Biochemist: What surface does the binder cover, and what are we starting from?

The target, a type II toxin-antitoxin system VapC family toxin from bacteria: MIGLDTNVLVRYLVQDDPKQSQLASQLMSGFTSADPGYLSLIVLVETIWVLRRSYKLDPRDISRAILKLSSAEEILVESPEMVRRAARESAGGADFADALIVLSGRDSGCEYTATFDQRAAELDGMELLR

The starting nanobody: QVQLVESGGGLVQAGGSLRLSCAASGNISSSYIMGWYRQTPGSQRELVATINWGESYYAGNTNYVDSVKGRFTISGDNAKNTVYLQMSSLKPEDTAVYYCNLNRLLGPVLEEDNYWGQGTQVTVSS

Structural biologist: It covers a mostly helical patch of the target, including Tyr12 to Pro18 and Ser54 to Leu69, where nonpolar side chains lie among charged ones. Numbering runs sequentially along each chain, without an antibody scheme. All structures and binding effects here are computed, not observed.

Biochemist: Take Tyr58Asn/Asn103Asp. What do the original residues touch?

Structural biologist: In CDR2, Tyr58 rests against the target's Ser54 and Tyr55; in CDR3, Asn103 hydrogen-bonds to the target's Val14 backbone. The candidate ranks far worse, with no reliable docking. Losing aromatic packing or placing a charge near backbone could be responsible.

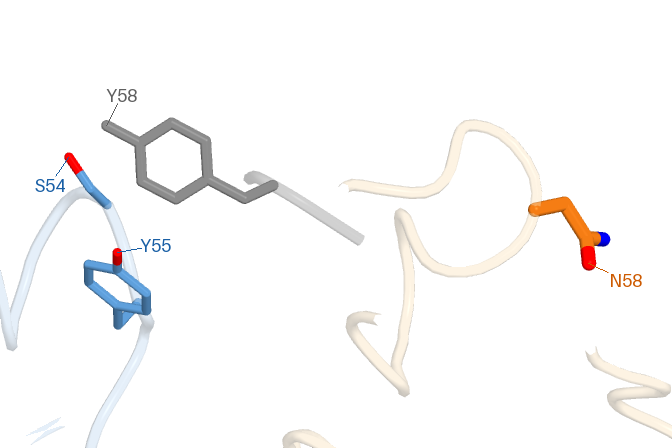
Tyr58Asn laid onto the earlier pose beside Ser54 and Tyr55, with the old side chain gray, the new one orange and target residues blue. Each close-up shows one of several predicted models, with close polar atoms joined by dashes; the text counts only contacts that most of the models share.

Biochemist: What about Arg104Tyr in CDR3?

Structural biologist: Arg104 forms a salt bridge with the target's Asp61. The ranking is essentially unchanged, so the baseline stays. Tyrosine finds no stable partner and a few contacts elsewhere disappear, suggesting that the bridge is dispensable.

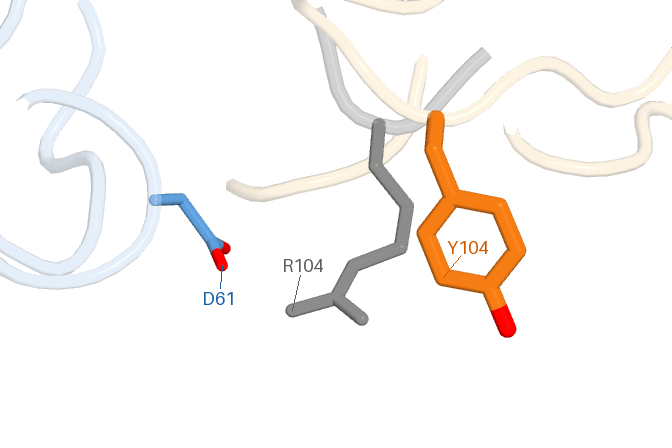
Arg104Tyr with the target's Asp61.

Biochemist: And Ser30Lys/Pro108Lys?

Structural biologist: Ser30 in CDR1 has no lasting contact, while Pro108 in CDR3 lies against the target's Tyr12, Leu13 and Gln15. The pair is predicted to boost binding and becomes the baseline. Lys30 stays free, and Lys108 retains Tyr12 and Gln15. The binder's Leu106 gains a backbone hydrogen bond with target Leu13 and packs against Leu51 and Ile62, although the binder's Asn103 loses its hydrogen bond and Asp113 its salt bridge. Removing proline may let the loop settle, but neither change is isolated.

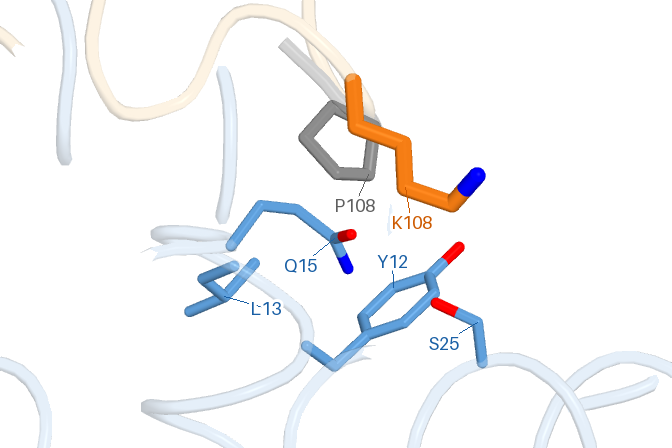
Pro108Lys with the target's Tyr12, Leu13, Gln15 and Ser25.

Biochemist: How does Leu110Arg fare?

Structural biologist: Leu110 in CDR3 leans on the target's Arg64 and Ala65. Arginine ranks worse. It brings positive charge close to Arg64, and the binder's Leu106 loses its recent gains, so repulsion probably unsettles the loop.

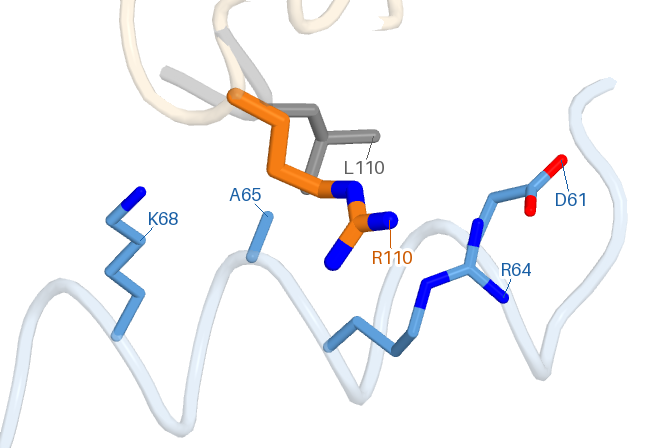
Leu110Arg with the target's Asp61, Arg64, Ala65 and Lys68.

Biochemist: Suppose we make Leu110Pro/Glu112Asp.

Structural biologist: That replaces the same leucine and shortens CDR3's Glu112, which forms a salt bridge with target Arg64. Predicted binding diminishes sharply, and no trustworthy pose emerges. Proline may distort the backbone, or aspartate may fall short of its partner.

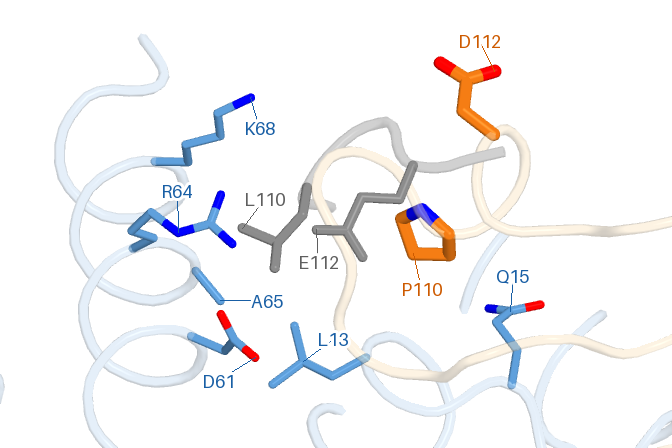
Leu110Pro/Glu112Asp laid onto the earlier pose, with target residues including Arg64 and Ala65.

Biochemist: What happens with Glu55Gly in CDR2?

Structural biologist: Glu55 only grazes the target's Lys56. The change is predicted to diminish binding. Glycine makes no stable contact, the binder's Tyr57 lets go of target Ser54, and its Leu105 leaves target Tyr55. Perhaps glutamate helps hold the loop's shape.

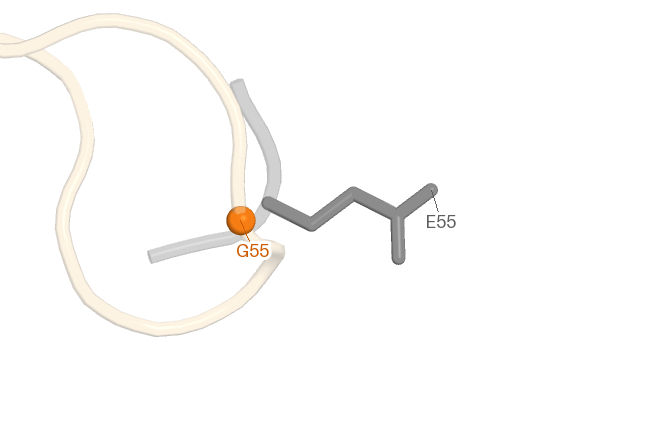
Glu55Gly, with the old binder laid onto the new pose and no target residue close enough to draw.

Biochemist: And Tyr58Leu/Leu106Glu?

Structural biologist: Tyr58 covers the target's Ser54 and Tyr55. Leu106 in CDR3 nestles among the target's Leu13, Leu51, Leu57, Asp61, Ile62 and Ala65. This candidate ranks much worse and cannot be placed with confidence. A carboxylate plausibly suits neither that oily pocket nor Asp61, though the missing ring could also matter.

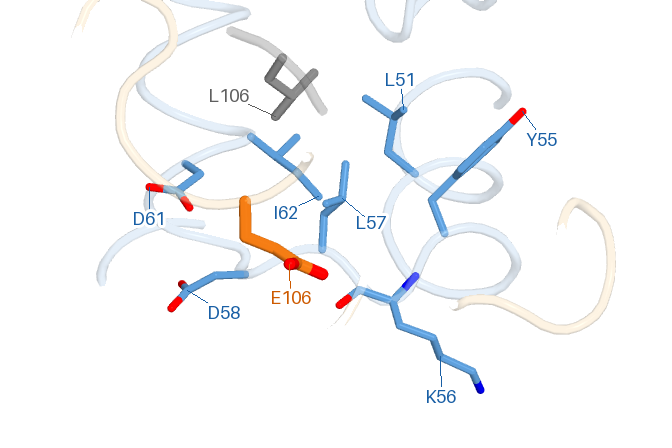
Leu106Glu laid onto the earlier pose, with target residues including Leu51, Leu57, Asp61 and Ile62.

Biochemist: What does Leu106Asn/Leu110Val do?

Structural biologist: It replaces the pocket leucine and the one against target Arg64 and Ala65. The ranking holds about level, and the baseline stands. Val110 keeps both contacts. Asn106 gives up most of the pocket but keeps the backbone bond to target Leu13, adds a hydrogen bond to Tyr12's backbone and touches Gln15. These polar contacts may offset the lost packing.

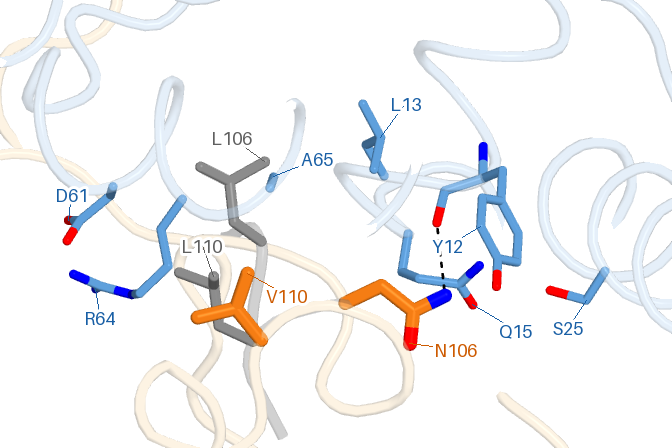
Leu106Asn/Leu110Val with target residues including Tyr12, Leu13, Gln15, Arg64 and Ala65.

Biochemist: How about Asp113Gly in CDR3?

Structural biologist: Asp113 has no persistent contact in this baseline. Glycine ranks better and is carried forward. It has no partner either, and the only new feature is the binder's Arg104 approaching target Arg64, a like charge. The contacts don't explain the gain.

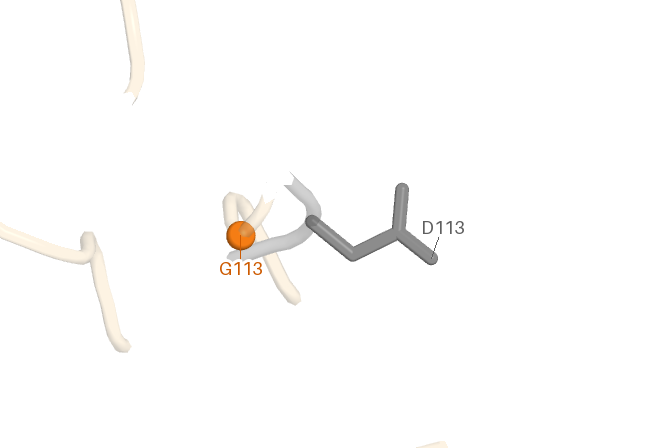
Asp113Gly, with no target residue close enough to draw.

Biochemist: Consider Leu105Val/Val109Trp, both in CDR3.

Structural biologist: Leu105 touches the target's Val14 and Leu57, and Val109 its Leu13, Ala65 and Leu69. Together the changes are predicted to diminish binding greatly. Val105 keeps its partners and Trp109 adds target Tyr12 and Lys68, but the binder's Leu106 and Lys108 each lose a contact. The bulky ring may displace the loop, or valine may fill its site less well.

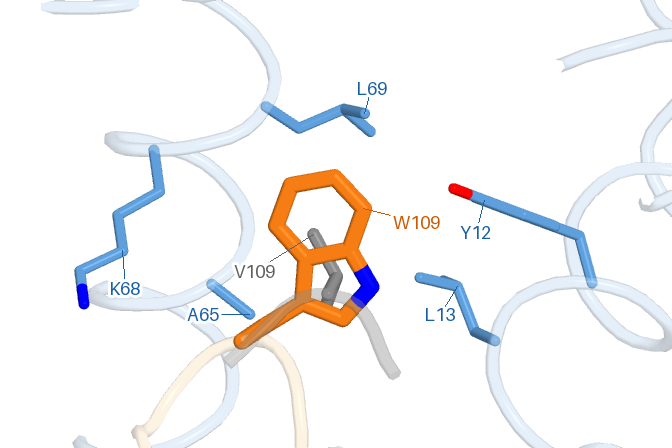
Val109Trp with the target's Tyr12, Leu13, Ala65, Lys68 and Leu69.

Biochemist: And Thr50Val/Glu112Leu?

Structural biologist: Thr50 in CDR2 just brushes target Pro18 here, and Glu112 pairs with target Arg64. The result ranks far worse. Val50 packs against target Asp16, while Leu112 finds no partner. The lost salt bridge is a likely cause, but valine also removes a hydroxyl beside a polar loop.

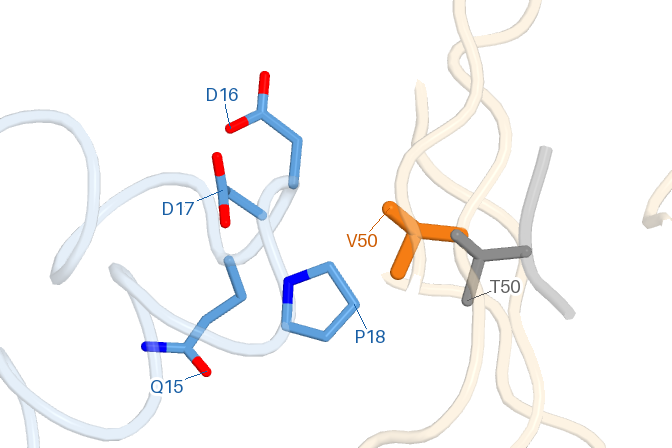
Thr50Val with the target's Gln15, Asp16, Asp17 and Pro18.

Biochemist: What about Asn52Tyr in CDR2?

Structural biologist: Asn52 makes glancing contact with target Asp16. Tyrosine ranks worse, despite packing against target Tyr55. A small polar residue may suit this spot better, though the contacts leave the reason unclear.

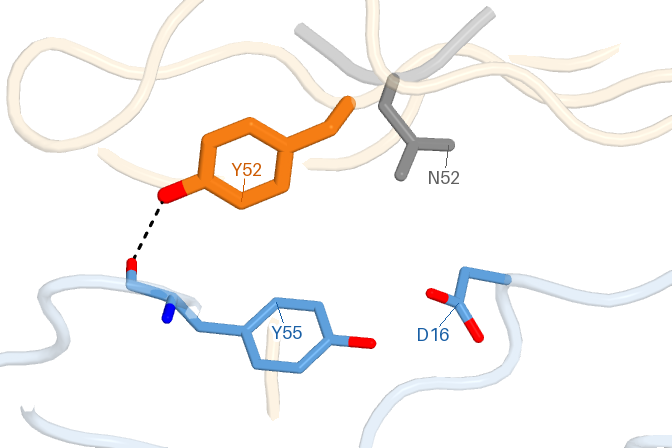
Asn52Tyr with the target's Asp16 and Tyr55.

Biochemist: How does Ser31Gly/Asn103His compare?

Structural biologist: Ser31 in CDR1 skims the target's Tyr55 and Leu57, and Asn103 currently has no firm contact. Predicted binding gets a boost, making this the baseline. Gly31 still skims Leu57, while His103 packs against target Gln15 and hydrogen-bonds to its backbone. Histidine's longer reach may help, though glycine could contribute.

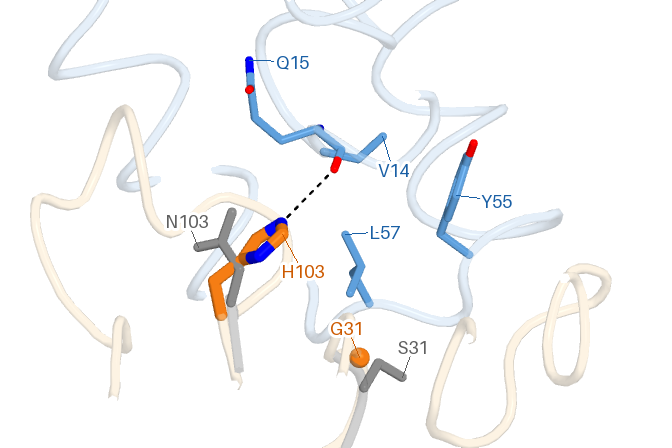
Ser31Gly/Asn103His with the target's Val14, Gln15, Tyr55 and Leu57.

Biochemist: And Trp53Val/Leu105Ile?

Structural biologist: Trp53 in CDR2 has no regular partner, and Leu105 now meets the target's Val14, Tyr55 and Leu57. The candidate ranks better, and both changes stay. Val53 remains free, and Ile105 keeps all three contacts. The binder's Ile33 gains packing with target Val14, while its Thr50 and His103 hydrogen-bond to the Asp16 and Val14 backbones, respectively. Either change might improve the seating.

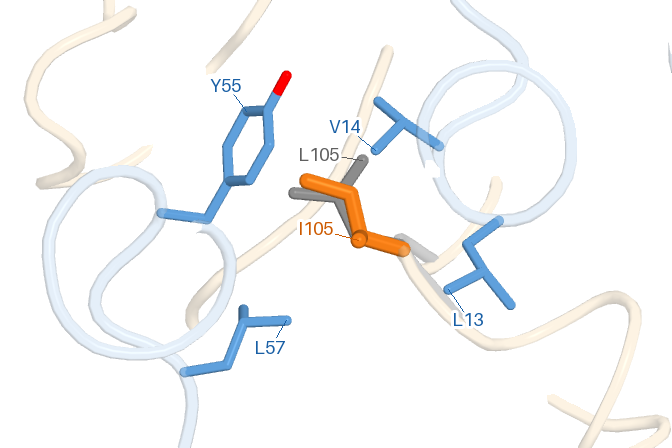
Leu105Ile with the target's Leu13, Val14, Tyr55 and Leu57.

Biochemist: What does Ser56Gly do in CDR2?

Structural biologist: Ser56 sits against target Tyr55. Glycine is predicted to boost binding and is kept. It only lightly touches the target's Ser54 and Lys56, so the benefit may come from a more comfortable backbone turn.

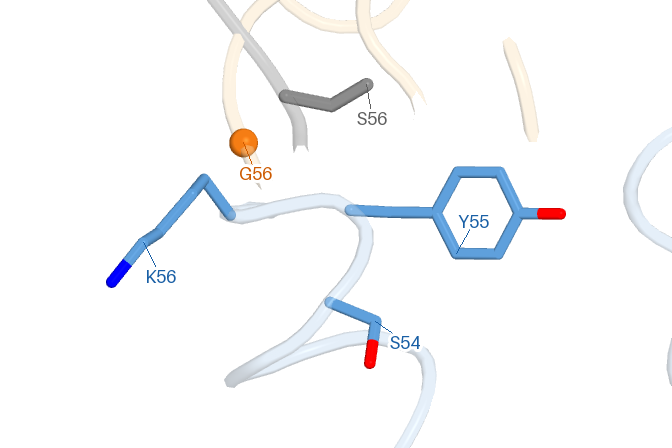
Ser56Gly with the target's Ser54, Tyr55 and Lys56.

Biochemist: Which design comes out best overall?

Structural biologist: The one carrying Ser30Lys/Ser31Gly/Trp53Val/Ser56Gly/Asn103His/Leu105Ile/Pro108Lys/Asp113Gly. It ranks far better than the start, with a confidently predicted interface.

Its sequence: QVQLVESGGGLVQAGGSLRLSCAASGNISKGYIMGWYRQTPGSQRELVATINVGEGYYAGNTNYVDSVKGRFTISGDNAKNTVYLQMSSLKPEDTAVYYCNLHRILGKVLEEGNYWGQGTQVTVSS

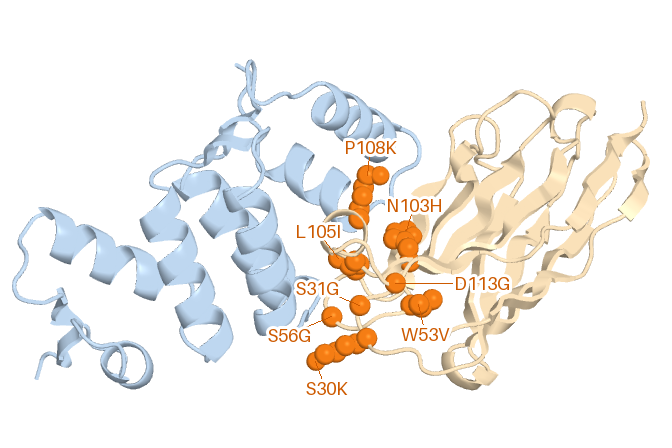
The final complex, with the target pale blue, the binder pale orange and side chains differing from the start as orange spheres.

Biochemist: So what does this target want from a binder?

Structural biologist: The predictions favor aliphatic side chains at binder positions 105, 106, 109 and 110, covering the target's nonpolar patch around Leu13, Val14, Leu57 and Ala65, although asparagine at 106 is tolerated alongside Val110. Around that core, they favor Glu112 opposite target Arg64, Lys108 against target Tyr12 and Gln15, and hydrogen-bonding His103 and Thr50 along the target's Val14 to Asp16 backbone. In CDR2, Tyr57 and Tyr58 cover target Ser54 and Tyr55, with Glu55 retained and glycine at 56. Glycine is also favored at 113.

They disfavor arginine at 110, glycine at 55 and tyrosine at 52. Acid at 103 or 106, proline at 110, tryptophan at 109 and replacing Tyr58 or Glu112 also look risky, though that evidence comes only from paired changes.